Engineer: The target is a VOC family protein from Eubacteriales.

Target sequence: MKAVPYISFGGNCEEAVTFYQSVIGGTLRSVKFSEMPEGEGMAVSDNWKDKIMHSAITFEDGNAIYFGDTWEGYPIQGDNYSAIHLVVDNEQDVYDFVDKLSVGGEVTMPADKTFWGSVYGSLTDKYGISWGIEFELK

Starting minibinder: GEAEIEAEVLQEIDEVPPENLFILGFARNLYQMAKYKGNERYMESMQGILELVKEFLANPDMTNKEIFDKAQKIYALIQ

Predicted complex (target, then binder):
Amino acid sequence: MKAVPYISFGGNCEEAVTFYQSVIGGTLRSVKFSEMPEGEGMAVSDNWKDKIMHSAITFEDGNAIYFGDTWEGYPIQGDNYSAIHLVVDNEQDVYDFVDKLSVGGEVTMPADKTFWGSVYGSLTDKYGISWGIEFELK
Amino acid sequence: GEAEIEAEVLQEIDEVPPENLFILGFARNLYQMAKYKGNERYMESMQGILELVKEFLANPDMTNKEIFDKAQKIYALIQ
């Protein structure tokens, strides 16, 4: 069994994932609605063709985060209140990622050592996505 | 039931390699659209999505055109 987090946007996915990749790294791949084969049953309007049909940031350890804009005319279903939890490979990334991802958003827990043996911080970013960043001290 | 097929669809989508952007994009979008619409063909739509993803996993050489053609049929059920 494998579980991959998926984050939906209402039209600003490209901006968001470009920003995320610039902070957390990984390999970013995307496909836009304009890249669909031509056909009549699934067309989107010209102003939606540049939106992201699917996107992935993948990491060397085999993990990934998926993203995308909703199909034209469809709302974001459910809520985006679930947090993405990143376990990073070095302590400084906790501080750096919380600092950088929170620009335009809000730090919900400042990065610091915790009683459970980690460095941890959390935030809600400017796109409304919640993140928790953790480095296990051993 | 609905919970069982929904879980199976998501489970099979998660087995697709991350570089296969078209099948992931179509399967996920169709899943979300079907859930939003919730029409009387919901179970048929979910079964169609499941079969598309399973077909891709069994034959990763499916072209984007082949995937698109099958996705269009499922899309029509959702609308």

All complexes here are modeled, so structures and binding outcomes alike are predictions, not measurements.

The first design changes binder phenylalanine 22 to valine and glutamine 32 to asparagine, both in helix 2. How does it fare?

Analyst: It ties with the start in silico, so the start remains the running best. Phe22 lies against target Val31, Glu35, Met36, Pro37 and Met53, whereas the smaller valine only grazes Val31 and Met53. Asn32 trades a hydrogen bond to target Ser8 for a backbone hydrogen bond with target Gln77. The changes may offset each other, or both may matter little.

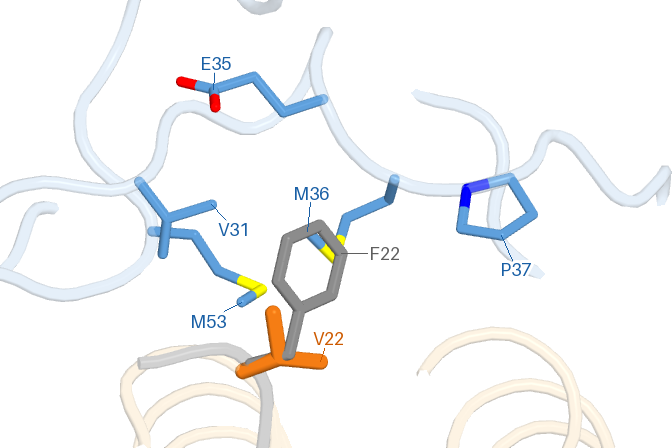
Binder phenylalanine 22 to valine near target Val31, Met36, Pro37 and Met53, with the old side chain gray, the new one orange and target residues blue. Each close-up shows one of several predicted models, with close polar atoms joined by dashes; the discussion ignores those that don't recur across predictions.

Engineer: What about methionine 33 to leucine in helix 2, with glutamine 72 to tryptophan in helix 4?

Analyst: That underperforms badly in silico. Binder Met33 had rested against target Trp71 and Tyr74, and binder Gln72 against target Met42. The variant has no reliable placement, so its contacts are unknown. Branched leucine or bulky tryptophan could be the poor fit.

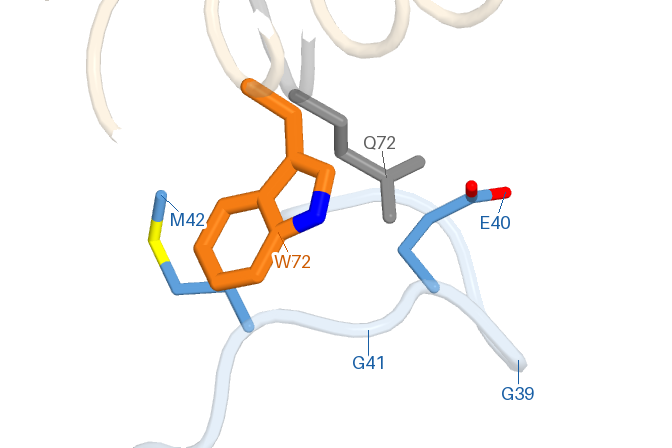
Binder glutamine 72 to tryptophan beside target Gly39, Glu40, Gly41 and Met42.

Engineer: And aspartate 14 to glutamate in helix 1, plus lysine 37 to aspartate in helix 2?

Analyst: The prediction is level, and neither is kept. Asp14 sits against target Lys2 and Val4, which the longer glutamate only brushes. Binder Asp37 stays against target Tyr74 and adds a hydrogen bond to it, so even a charge reversal appears tolerable there.

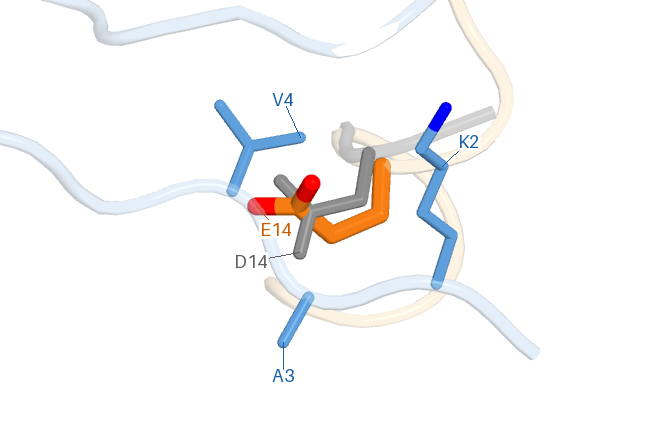
Binder aspartate 14 to glutamate beside target Lys2, Ala3 and Val4.

Engineer: Suppose glycine 25 goes to glutamine, in helix 2.

Analyst: The design underperforms by a wide margin in silico. Gly25 lightly touches target Met53 and His54, and with glutamine no dependable complex emerges. Having no side chain, glycine probably lets the helix approach this strand more closely than glutamine can.

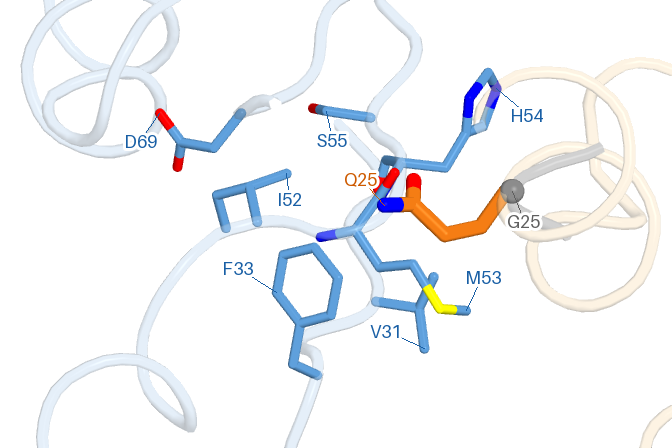
Binder glycine 25 to glutamine, overlaid on the earlier design's pose, near target Phe33, Met53, His54 and Asp69.

Engineer: What comes of arginine 28 to histidine with glutamine 32 to glutamate, both in helix 2?

Analyst: The pair outperforms the start in silico and becomes the running best. His28 gives up arginine's hydrogen bond to target Tyr6 but nestles against both Tyr6 and Tyr66. Glu32 loses the bond to target Ser8 and only skims Gln77. Nearby, binder Asn29 gains a hydrogen bond to the target's Trp71 backbone. Neither substitution can take the credit alone.

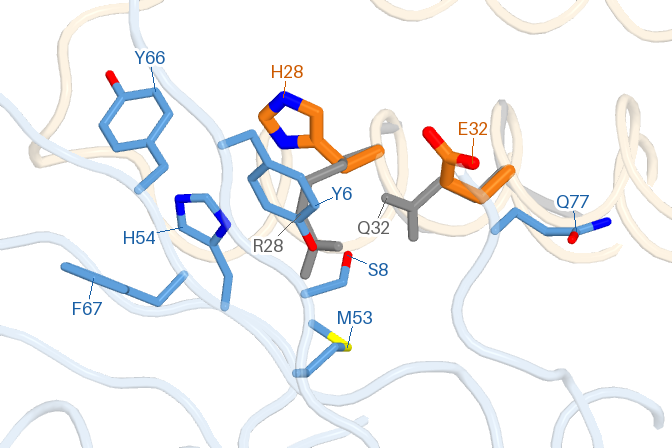
Binder arginine 28 to histidine and glutamine 32 to glutamate near target Tyr6, Ser8, Tyr66 and Gln77.

Engineer: From there, methionine 33 to phenylalanine, and phenylalanine 68 to tyrosine in helix 4?

Analyst: In silico it underperforms heavily. Binder Phe33 still meets target Trp71 and Tyr74, but binder Asn29 loses its bond to Trp71. Binder Tyr68 keeps target Pro37 and Gly39 while losing Met36 and Met42. Either altered side chain might be pushing the binder out of position.

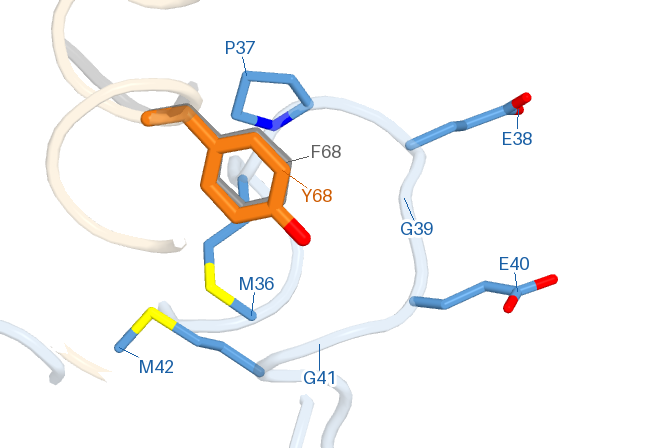
Binder phenylalanine 68 to tyrosine beside the target stretch from Met36 to Met42.

Engineer: How about leucine 24 to phenylalanine in helix 2, together with glutamate 32 to aspartate?

Analyst: This falls far below the running best in silico. Phe24 keeps leucine's contacts with target His54 and Tyr66 and adds Tyr6, while Asp32 forms a backbone hydrogen bond with target Gln77. However, binder Asp14 loses its hold on target Ala3 and Val4. The larger ring may shift the binder, or aspartate may weaken the helix.

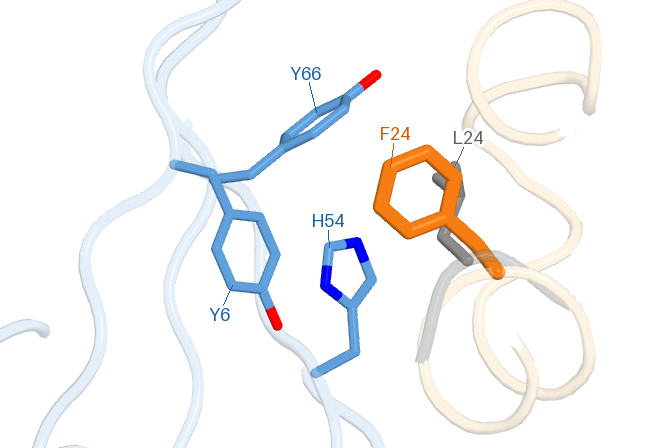
Binder leucine 24 to phenylalanine near target Tyr6, His54 and Tyr66.

Engineer: Take phenylalanine 26 to tryptophan in helix 2, with isoleucine 78 to tyrosine in helix 4.

Analyst: It underperforms severely in silico. Phe26 had fitted among target Met36, Met42 and Met53, while Ile78 only grazed target Tyr74. The variant's position on the target is uncertain. Tryptophan may overfill the methionine cluster, though tyrosine could also be responsible.

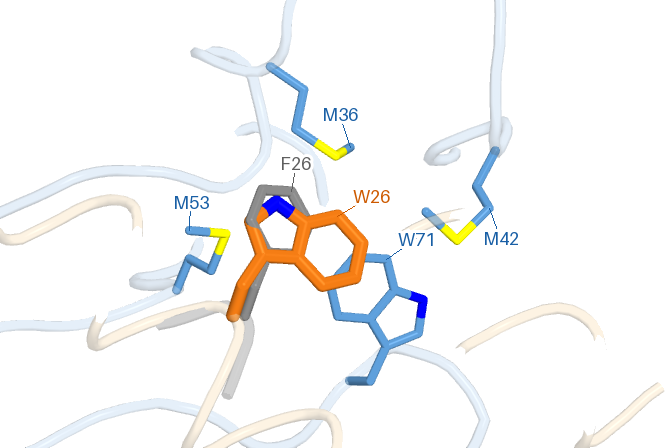
Binder phenylalanine 26 to tryptophan among target Met36, Met42, Met53 and Trp71.

Engineer: What happens with leucine 21 to proline in helix 2 and tyrosine 75 to phenylalanine in helix 4?

Analyst: The design underperforms in silico. Leu21 spans target Arg29, Ser30, Val31 and His54, but proline reaches only Val31. Binder Phe75 retains tyrosine's packing against target Gly41 and Met42. Lost coverage of the strands is a plausible cause, although the missing hydroxyl may count too.

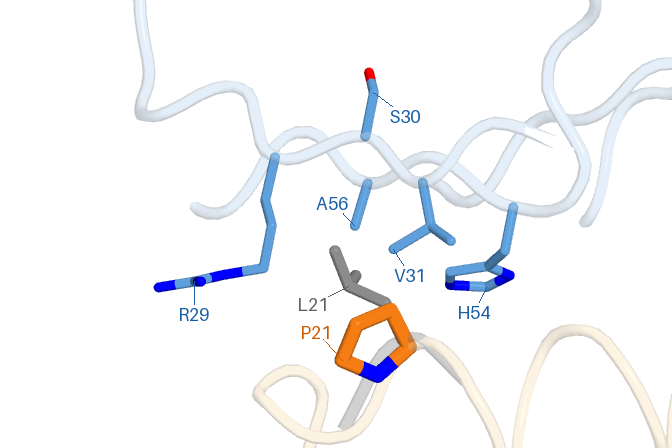
Binder leucine 21 to proline near target Arg29, Ser30, Val31 and His54.

Engineer: And phenylalanine 68 to tyrosine by itself?

Analyst: It matches the running best in silico and is not kept. Like phenylalanine, Tyr68 lies against target Met36, Pro37, Gly39 and Met42. The hydroxyl seems tolerated, so the earlier drop probably came from binder Phe33 or from the combination.

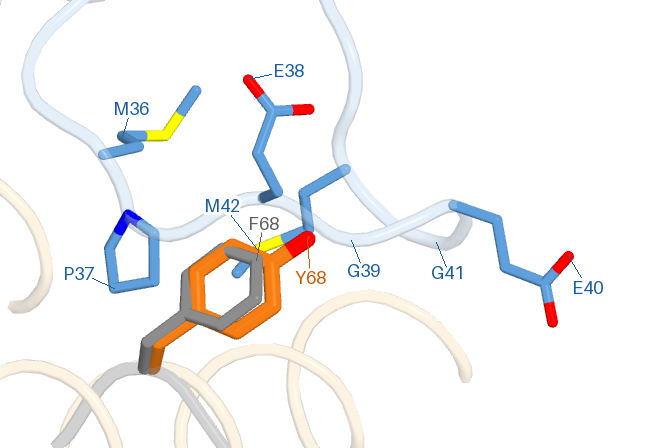
Binder phenylalanine 68 to tyrosine near target Met36, Pro37, Gly39 and Met42.

Engineer: What does phenylalanine 26 to methionine do?

Analyst: It outperforms in silico, giving a new running best. Met26 keeps target Met36 and Met53 but loses Met42, as does binder Ala71, while binder Lys65 gains target Pro37. The contacts alone don't explain the gain. A slim, flexible side chain may settle among the methionines more easily than a rigid ring.

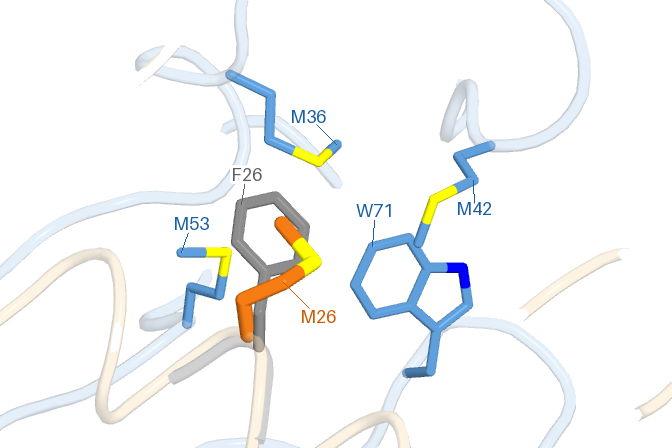
Binder phenylalanine 26 to methionine among target Met36, Met42, Met53 and Trp71.

Engineer: On that background, asparagine 29 to glutamine in helix 2?

Analyst: Glutamine outperforms asparagine in silico and is carried forward. Asn29 touches target Trp71 and hydrogen-bonds to the backbone of Met53 and Trp71. Gln29 preserves all that, adds a bond to the target's Asp69 backbone, and presses against target Phe33 and Met53. Its extra methylene probably brings the amide within better reach of those backbone groups. Elsewhere, binder Glu15 gains a bond to the backbone of target Lys2, while binder Tyr75 loses one to that of Gly41.

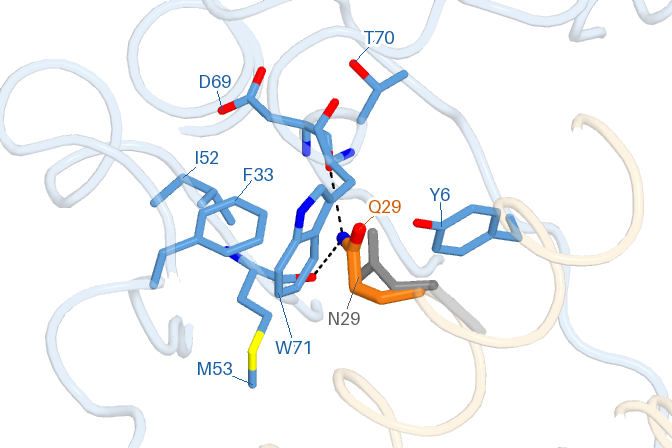
Binder asparagine 29 to glutamine near target Phe33, Met53, Asp69 and Trp71.

Engineer: How does histidine 28 to arginine fare alongside lysine 37 to arginine?

Analyst: It draws level in silico, so the running best stands. Arg28 keeps target Tyr6 but lacks histidine's contact with Tyr66. Binder Arg37 leans against target Tyr74 just as lysine does, consistent with a conservative swap.

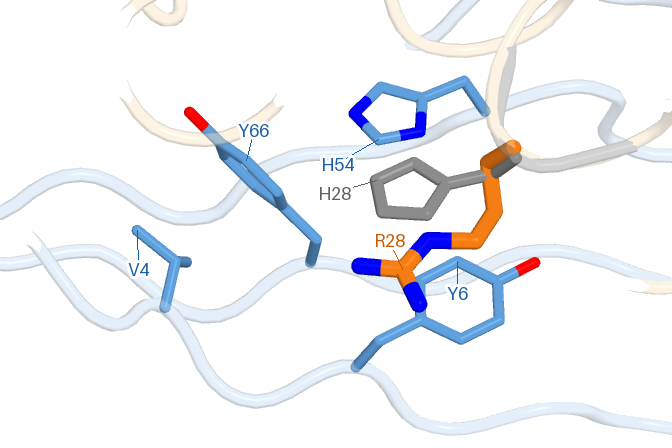
Binder histidine 28 to arginine near target Val4, Tyr6, His54 and Tyr66.

Engineer: And histidine 28 to arginine with glutamate 8 to lysine, in helix 1?

Analyst: This combination outperforms in silico and takes over as the running best. Arg28 again keeps target Tyr6 and loses Tyr66, and neither residue at binder position 8 makes lasting contact with the target. The contacts offer no explanation. Lysine might act through overall charge or helix stability, but it is not tested alone.

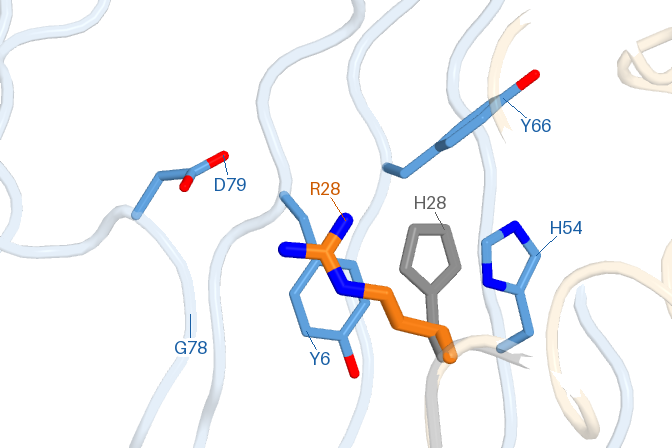
Binder histidine 28 to arginine near target Tyr6, His54, Tyr66 and Asp79.

Engineer: What about lysine 37 to methionine?

Analyst: The predicted outcome is unchanged, and lysine stays. Both side chains rest against target Tyr74. Since aspartate and arginine also appear in designs that tie, this contact seems not to require a particular charge.

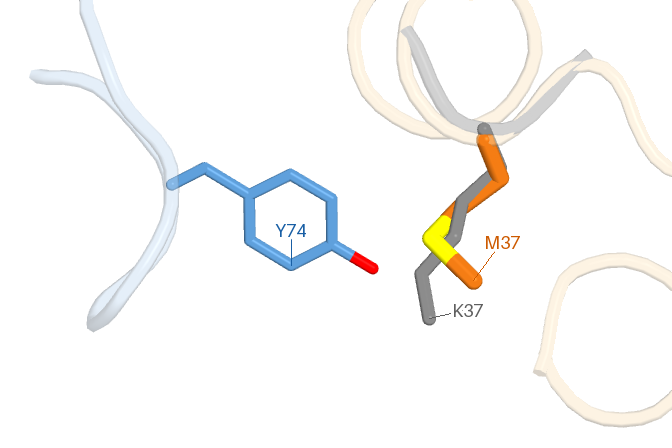
Binder lysine 37 to methionine beside target Tyr74.

Engineer: And glutamate 32 to glycine?

Analyst: It underperforms sharply in silico. Glu32 merely brushes target Tyr6, Gln77 and Gly78, and glycine still brushes Gln77, so little contact is lost. Glycine may destabilize the main binding helix, or the acidic group may matter. Asparagine, also a modest helix former and uncharged, was tolerated in an earlier pairing, so the reason is uncertain.

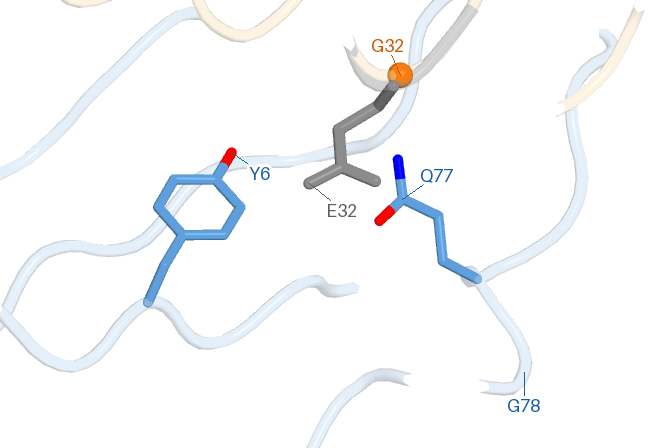
Binder glutamate 32 to glycine near target Tyr6, Gln77 and Gly78.

Engineer: Which design is best overall?

Analyst: The one carrying glutamate 8 to lysine, phenylalanine 26 to methionine, asparagine 29 to glutamine and glutamine 32 to glutamate, with Arg28 restored. It far outperforms the start in silico, and its interface is predicted with confidence.

Final sequence: GEAEIEAKVLQEIDEVPPENLFILGMARQLYEMAKYKGNERYMESMQGILELVKEFLANPDMTNKEIFDKAQKIYALIQ

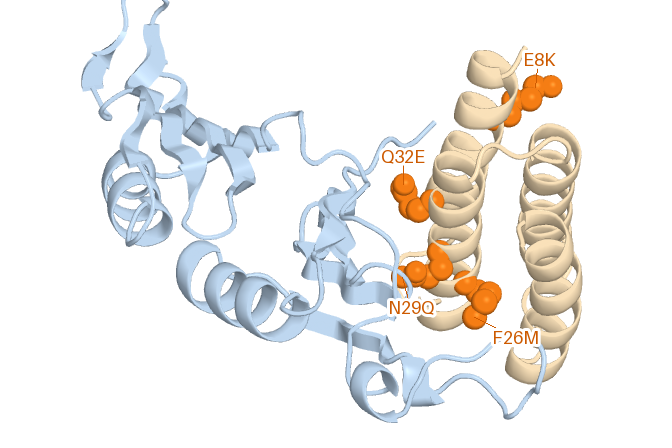
The final complex, with the target pale blue, the binder pale orange and side chains that differ from the start as orange spheres.

Engineer: So what does this target want from a binder?

Analyst: The predictions favor a closely fitted helix 2. The clearest gains are flexible methionine at binder position 26, among the target's methionines, and glutamine at 29, reaching the backbone of target Met53, Asp69 and Trp71. Around them, the best design keeps Gly25 for close approach, Leu21 and Leu24 against the target's strands, and Met33 against target Trp71 and Tyr74.

On the flanks, binder Asp14 meets the target's N-terminus, and aromatic rings at 68 and 75 cover the region around target Met42. Glutamate suits binder position 32 despite little contact, 28 accepts arginine or histidine, and 37 is permissive.

The predictions argue against glutamine at 25 and glycine at 32. Less certainly, because they come from paired substitutions, they also disfavor proline at 21, replacing Met33, and larger rings at 24, 26 or 72.